Engineer: The target is an RNA-binding S4 domain-containing protein from Bacillota, possibly just one domain of it, and the binder is a helical minibinder of 94 residues.

The target sequence is: MKITIRPPFIKLDALLKFAGAAETGGQAKELVAAGKVTVNGEICTMRGKKIFPGDVVTAGDSEIEVV

The starting binder is: SMRKKAEREVDKFWERIIEKYGEEEPFEEFMDAFMEYALIEIDSFLEEIEDLEGEGSEEALEEKIEEFIEDMEEQAEEWYKYYKRKLEKRKAAQ

Here is the predicted structure of the unmutated complex.
Amino acid sequence: MKITIRPPFIKLDALLKFAGAAETGGQAKELVAAGKVTVNGEICTMRGKKIFPGDVVTAGDSEIEVV
Amino acid sequence: SMRKKAEREVDKFWERIIEKYGEEEPFEEFMDAFMEYALIEIDSFLEEIEDLEGEGSEEALEEKIEEFIEDMEEQAEEWYKYYKRKLEKRKAAQ
Repeated sequence: MKITIRPPFIKLDALLKFAGAAETGGQAKELVAAGKVTVNGEICTMRGKKIFPGDVVTAGDSEIEVV
Repeated sequence: SMRKKAEREVDKFWERIIEKYGEEEPFEEFMDAFMEYALIEIDSFLEEIEDLEGEGSEEALEEKIEEFIEDMEEQAEEWYKYYKRKLEKRKAAQ
């Protein structure tokens, strides 16, 4: 899916809720901590990772192209 | 409750943001963008505080609230600087 964000960035855990890949903050936190989230193809365990336009995030079955 | 205390601190945070940036030229553009994502983070934080209430000491939860608010103020400054620079570039291009 493609998700449009306002610059400068969105934090990873907020992105997961914003895109609907997580329903709650607790669910987003668990996905990231469990290593089930990638940023540009690399596993990311930092909930506060800054996600910029052009980044690609995967979480479970979801692929999020940030524009 | 600790959730309500966190909500009051969030209200004070918004008041400080308006007081600090509200008369700056890029305020509306900055606030429109910042508020959208800040509200997501605030909602998640309030949920976390509510879940932790009763498990930890009130003093520990108060410290978490203070740390969260400090982080949000740092983010607000980052976002304000971005929109301030964006405005300056637009004026320089005229």

What is the site like?

Analyst: It combines hydrophobic surface with positive charge. A target loop presents Ile5, Arg6, Pro7, Pro8, Phe9, Ile10 and Lys11, followed by helical Ala14, Lys17 and Phe18. Gly25, Lys29, Arg47 and Lys50 also belong to the site. All the structures and outcomes here come from computational predictions assessed at the interface, not from measurements. Each mutant is compared with the baseline, meaning the best design so far.

Engineer: What happens on changing the binder's isoleucine 40 to leucine, in helix 2?

Analyst: Predicted binding is essentially unchanged, and the baseline stays. Ile40 rests against the target's Ala14, Lys17 and Phe18. Leucine still meets Ala14 and Phe18, while its contact with Lys17 becomes a backbone hydrogen bond. This patch seems to accept either aliphatic shape.

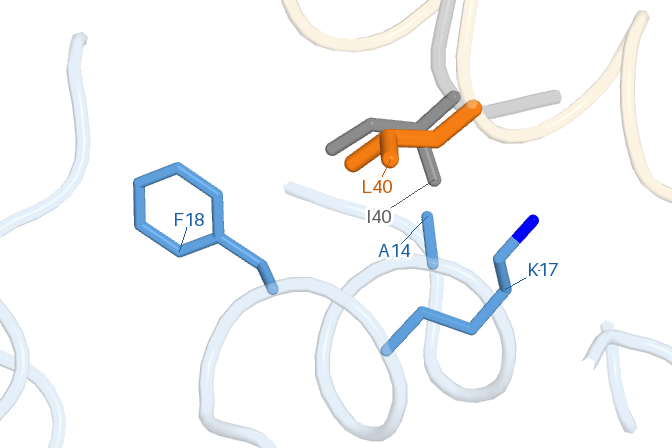
Isoleucine 40 to leucine beside Ala14, Lys17 and Phe18, with the old side chain gray, the new one orange and target residues blue. These views use one predicted model apiece and draw its polar contacts as dashes; only those that persist from model to model count as bonds in the text.

Engineer: And glutamine 75 to lysine, in helix 3?

Analyst: That mutant ranks worse. Gln75 lies against the target's Lys11, whereas the new lysine cannot be placed reliably. Bringing two positive charges together may contribute.

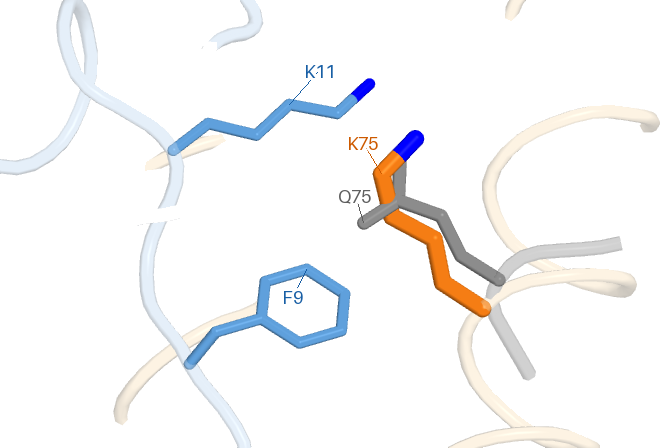
Glutamine 75 to lysine, with target Phe9 and Lys11.

Engineer: What about tyrosine 82 to serine together with tyrosine 83 to glutamate?

Analyst: The pair is predicted to impair binding. On helix 3, Tyr82 covers the target's Pro7 and Pro8, and Tyr83 hydrogen-bonds to the Pro7 backbone. The replacements have no dependable pose. Aromatic rings pack well on prolines, so losing them is a plausible cost, though I cannot divide it between the changes.

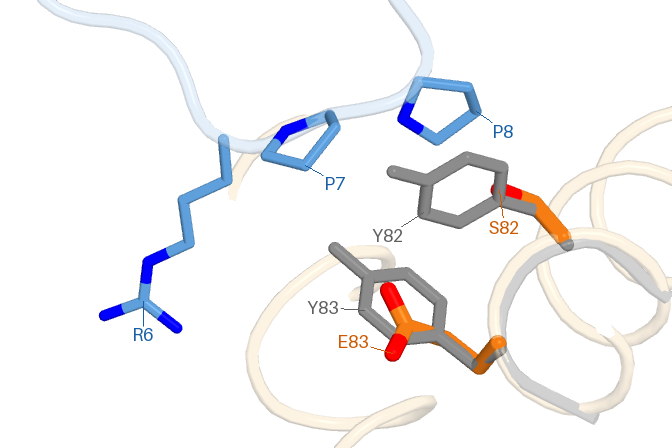
Tyrosine 82 to serine and tyrosine 83 to glutamate, laid onto the earlier design's pose, with target Arg6, Pro7 and Pro8.

Engineer: How does glutamate 47 to lysine fare, in helix 2?

Analyst: It comes out behind in the prediction. Glu47 hydrogen-bonds to the backbone of the target's Gly25, and the lysine's position is uncertain. A carboxylate can accept a hydrogen bond from a backbone NH, which a lysine side chain cannot, and added positive charge probably suits this basic site poorly.

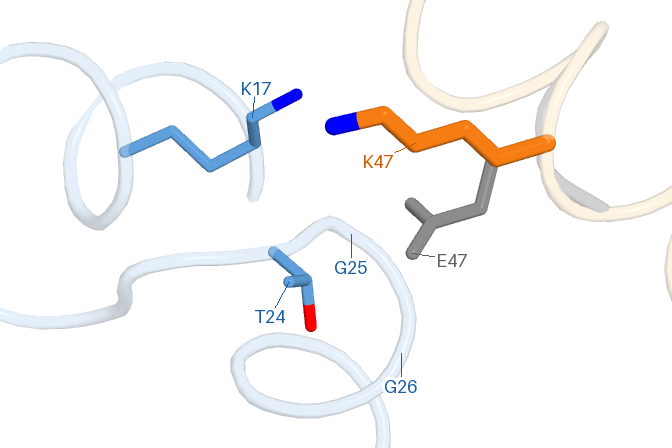
Glutamate 47 to lysine, laid onto the earlier design's pose, with target Lys17, Thr24, Gly25 and Gly26.

Engineer: Suppose alanine 33 to leucine, in helix 2, comes with glutamate 78 to aspartate, in helix 3.

Analyst: Predicted binding is reduced. Ala33 sits against the target's Arg6, while Glu78 lies on its Phe9 and forms a salt bridge with its Lys50. Neither new residue is placed with confidence. Leucine might crowd Arg6, and aspartate, with the same charge but one carbon fewer, might fall short of Lys50. Either could be responsible.

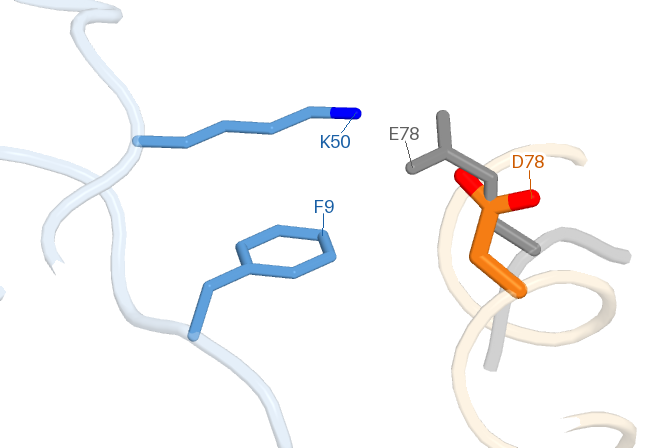
Glutamate 78 to aspartate, with target Phe9 and Lys50.

Engineer: What does tyrosine 83 to proline do?

Analyst: It is computed to be unfavorable. Proline has no hydroxyl to offer the backbone of the target's Pro7, which Tyr83 hydrogen-bonds to. It also lacks a backbone NH and may distort helix 3. With the mutant's pose unresolved, both explanations remain inferences.

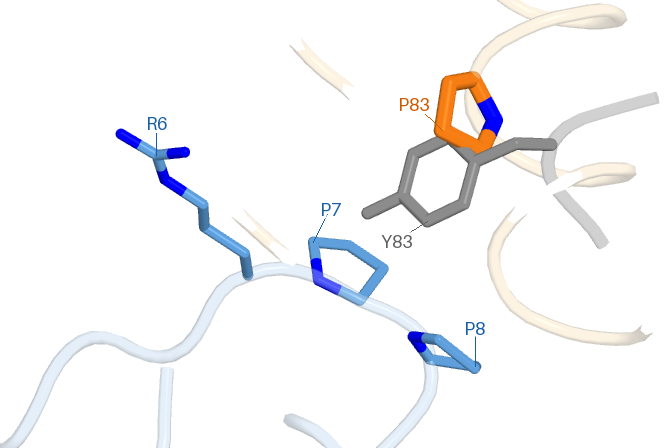
Tyrosine 83 to proline, with target Arg6, Pro7 and Pro8.

Engineer: And glutamate 36 to leucine, in helix 2, plus glutamate 78 to valine?

Analyst: This mutant ranks worse. The two glutamates form salt bridges, Glu36 with the target's Arg6 and Glu78 with its Lys50, and Glu78 also touches target Phe9. No trustworthy arrangement emerges for the replacements, but neither can pair with a charge. That is a likely cost, although the individual shares are unknown.

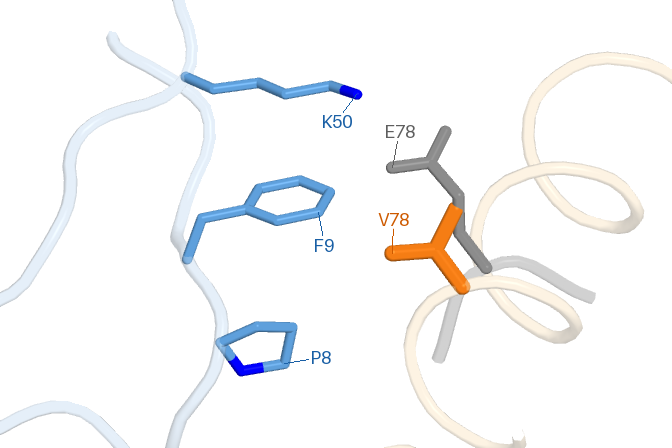
Glutamate 78 to valine, with target Pro8, Phe9 and Lys50.

Engineer: What about glutamate 41 to glutamine, in helix 2?

Analyst: Predicted binding is improved, and this mutant becomes the baseline. Glu41 packs against the target's Lys11, while Gln41 only grazes Lys11 and Ala14. Those contacts do not explain the gain. One possibility is that a neutral amide is easier to bury partly than a carboxylate that has no salt bridge to compensate for lost water.

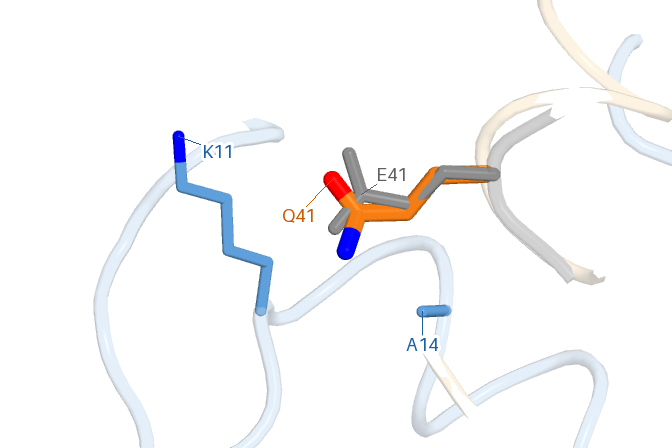
Glutamate 41 to glutamine, with target Lys11 and Ala14.

Engineer: From there, how does glutamine 41 to tryptophan do alongside aspartate 43 to glutamate?

Analyst: It comes out far behind in the prediction. Gln41 makes only light contact, and Asp43, on the same helix, forms a salt bridge with the target's Lys17. Where the new side chains go is unclear. The indole may be too bulky, or the longer acid may pair poorly with Lys17.

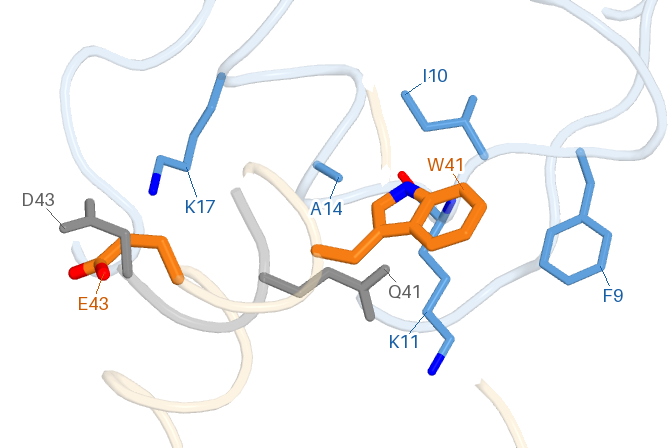
Glutamine 41 to tryptophan and aspartate 43 to glutamate, with target Phe9, Ile10, Lys11, Ala14 and Lys17.

Engineer: And aspartate 32 to tryptophan, also in helix 2?

Analyst: That change is predicted to impair binding. In this baseline, Asp32 forms a salt bridge with the target's Arg6. Tryptophan can in principle stack against arginine, but no reliable pose supports that here, and the charge pairing is given up.

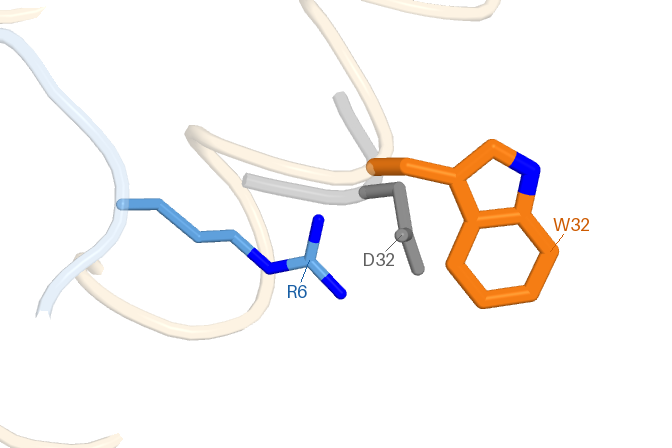
Aspartate 32 to tryptophan, with target Arg6.

Engineer: Next door, what about alanine 33 to tyrosine?

Analyst: It ranks worse. Tyrosine lies against the target's Arg6 as alanine does, and the binder's Trp79 gains a contact with Arg6 too. The contacts alone therefore do not account for the loss. Perhaps a large ring fits awkwardly so close to the arginine.

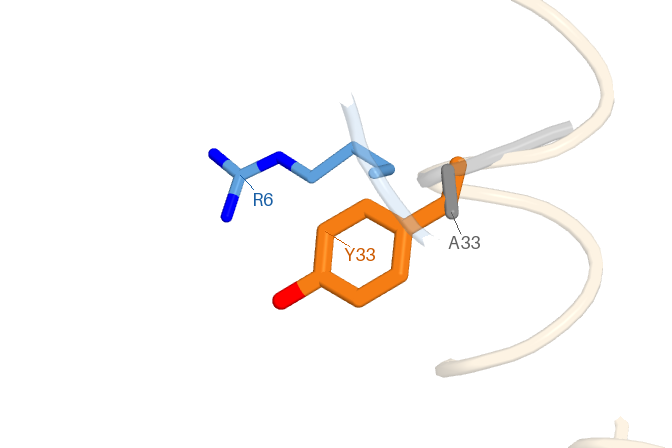
Alanine 33 to tyrosine, with target Arg6.

Engineer: What comes of glutamine 41 to leucine with serine 44 to tyrosine?

Analyst: Together they are computed to be unfavorable. On helix 2, Ser44 hydrogen-bonds to the target's Lys17, and Gln41 brushes its Lys11 and Ala14. The mutant's contacts cannot be assigned. Tyrosine may be too long to reproduce serine's bond, and leucine removes a polar group, but neither effect is isolated.

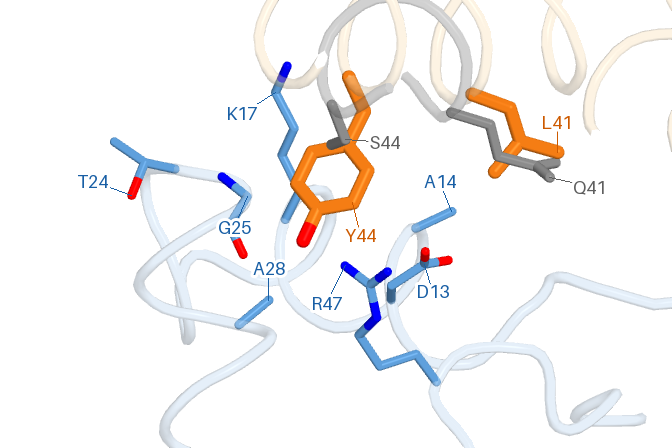
Serine 44 to tyrosine and glutamine 41 to leucine, with target Asp13, Ala14, Lys17, Thr24, Gly25, Ala28 and Arg47.

Engineer: How about aspartate 71 to glutamine, in helix 3?

Analyst: Predicted binding is reduced. Asp71 has a salt bridge to the target's Lys11 in this baseline. Glutamine, whose placement is uncertain, has no charge to sustain it. Compare binder position 41, where an amide replaces an acid with no such bridge: the value of an acid seems to depend on its having a partner.

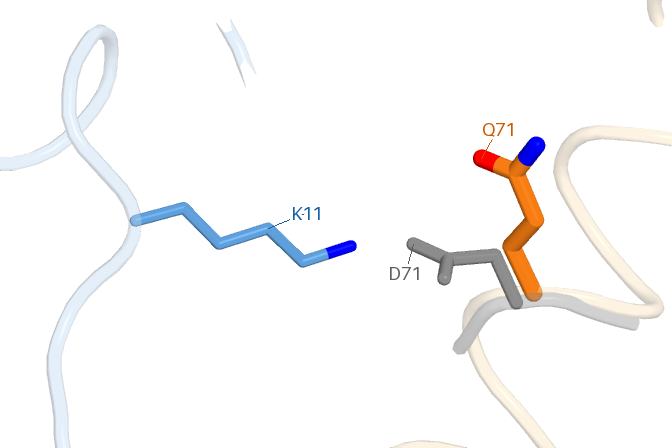
Aspartate 71 to glutamine, with target Lys11.

Engineer: And alanine 33 to glycine?

Analyst: This mutant ranks far better and is the new baseline. Where alanine presses on the target's Arg6, glycine hardly reaches it. Meanwhile the binder's Trp79 gains packing against Arg6, and Tyr83 against target Pro7. Removing the methyl group may let the target loop settle closer, outweighing glycine's usual cost in a helix. That fits the poorer results with tyrosine and with the leucine-containing pair. The Trp79 contact alone is unlikely to explain it, since the Tyr33 mutant has that too.

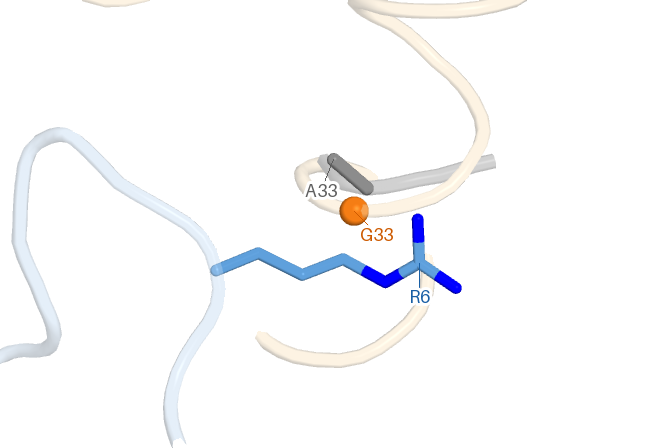
Alanine 33 to glycine, with target Arg6.

Engineer: What does tyrosine 37 to valine do, one turn along?

Analyst: It comes out behind in the prediction. Tyr37 nestles among the target's Ile5, Arg6, Ile10 and Phe18 and hydrogen-bonds to the Arg6 backbone. Valine retains only the Ile10 contact. It is hydrophobic but has no hydroxyl, and appears too short to span this surface.

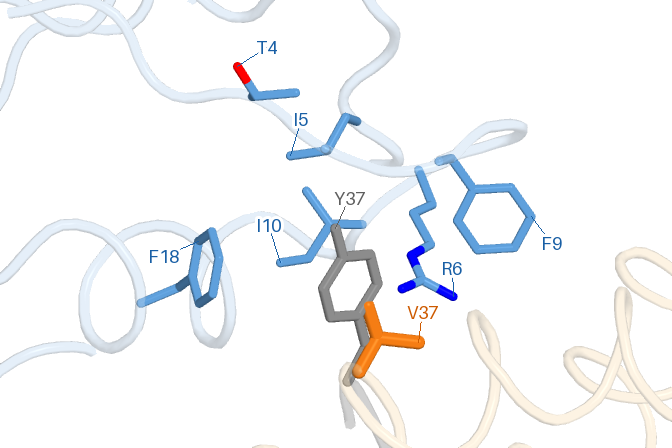
Tyrosine 37 to valine, with target Thr4, Ile5, Arg6, Phe9, Ile10 and Phe18.

Engineer: How does glutamine 75 to glutamate fare?

Analyst: Predicted binding is greatly reduced. Gln75 now rests on both Phe9 and Lys11 of the target, and the glutamate has no well-defined pose. An acid might look attractive near a lysine, yet both charges rank worse here. I infer that this packed position prefers a neutral side chain.

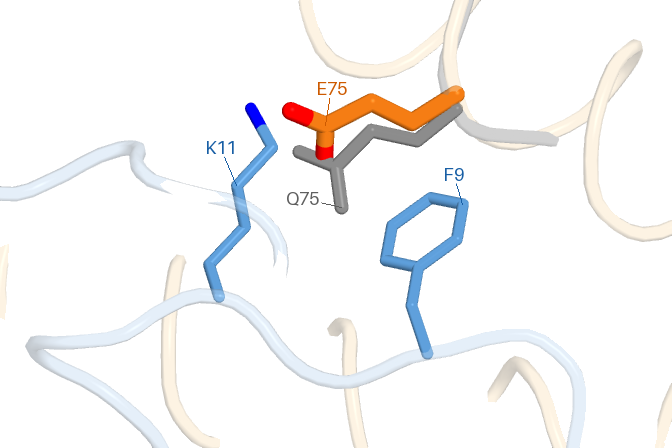
Glutamine 75 to glutamate, laid onto the earlier design's pose, with target Phe9 and Lys11.

Engineer: And aspartate 32 to glutamate combined with glutamine 75 to phenylalanine?

Analyst: The combination ranks far worse. Asp32 only skims the target's Arg6 in this baseline, while Gln75 fits against its Phe9 and Lys11. Neither replacement can be located reliably. A rigid ring may not fit where the slender amide does, but the longer acid could also contribute.

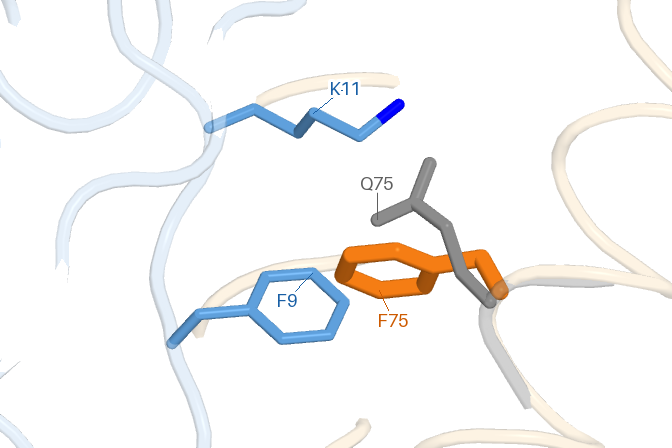
Glutamine 75 to phenylalanine, laid onto the earlier design's pose, with target Phe9 and Lys11.

Engineer: What about phenylalanine 30 to methionine, in helix 2, with glycine 56 to leucine, in a loop?

Analyst: The pair comes out ahead in the prediction, and both changes enter the baseline. Neither position has a consistent contact with the target before or after, so contacts offer no explanation. An effect on the binder's own packing or loop shape is possible, and neither change can take the credit alone.

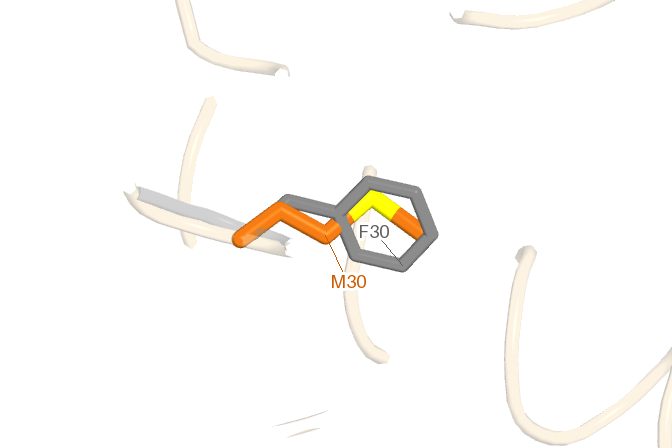
Phenylalanine 30 to methionine, with no target residue close enough to be drawn.

Engineer: On that baseline, what does tyrosine 37 to valine give?

Analyst: It is computed to be strongly unfavorable. Valine again touches only the target's Ile10, giving up Ile5, Arg6, Phe18 and the backbone hydrogen bond. A loss in both backgrounds suggests that tyrosine anchors the binder across the target's loop and helix.

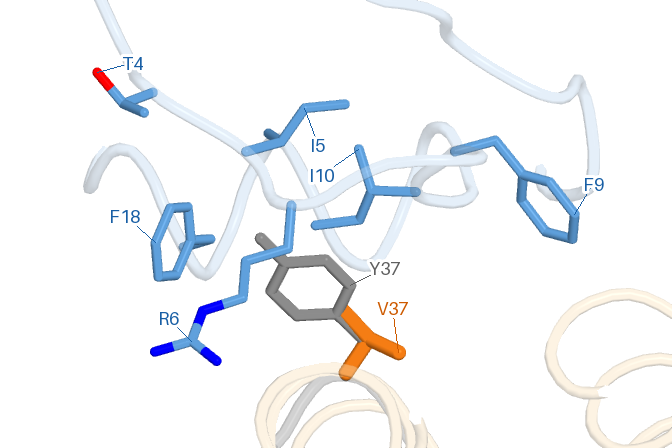
Tyrosine 37 to valine, with target Thr4, Ile5, Arg6, Phe9, Ile10 and Phe18.

Engineer: Which design is best overall?

Analyst: The one carrying glutamate 41 to glutamine, alanine 33 to glycine, phenylalanine 30 to methionine and glycine 56 to leucine. It ranks far better than the start, and its interface is predicted with confidence.

Its sequence is: SMRKKAEREVDKFWERIIEKYGEEEPFEEMMDGFMEYALIQIDSFLEEIEDLEGELSEEALEEKIEEFIEDMEEQAEEWYKYYKRKLEKRKAAQ

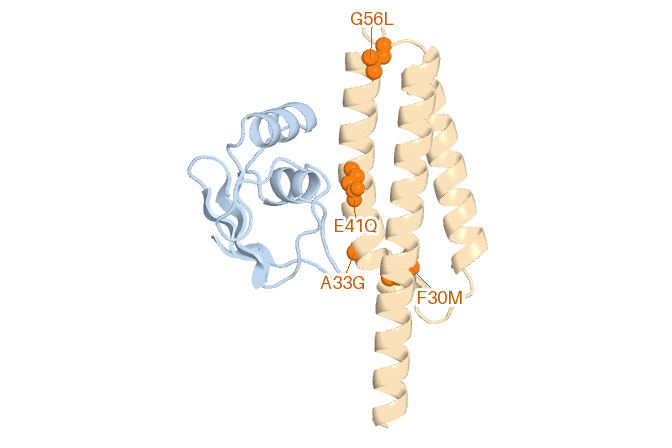
The whole final complex, with the target pale blue, the binder pale orange and side chains that differ from the start as orange spheres.

Engineer: So what does this target want from a binder?

Analyst: The predictions favor an aromatic and aliphatic center. The binder's Tyr37 spans target Ile5, Arg6, Ile10 and Phe18, and isoleucine or leucine at 40 covers target Ala14 and Phe18. Trp79, Tyr82 and Tyr83 line the target's proline-containing loop, though no mutant changes Trp79.

Around that center they favor acids with specific target partners: Asp32 with Arg6, Asp43 with Lys17, Glu47 with the Gly25 backbone, Glu48 with Lys29 and Arg47, Asp71 with Lys11, and Glu78 with Lys50. Single changes support Asp32, Glu47 and Asp71, while the others rest on modelled contacts or paired changes, as does keeping the binder's small, polar Ser44.

They also favor glycine at binder position 33 and neutral glutamine at 41 and 75. They disfavor bulk at 33, shrinking Tyr37, either charge at 75, lysine at 47 and proline at 83. Basic as this site is, an acid seems to help only where it is placed to make a salt bridge or hydrogen bond.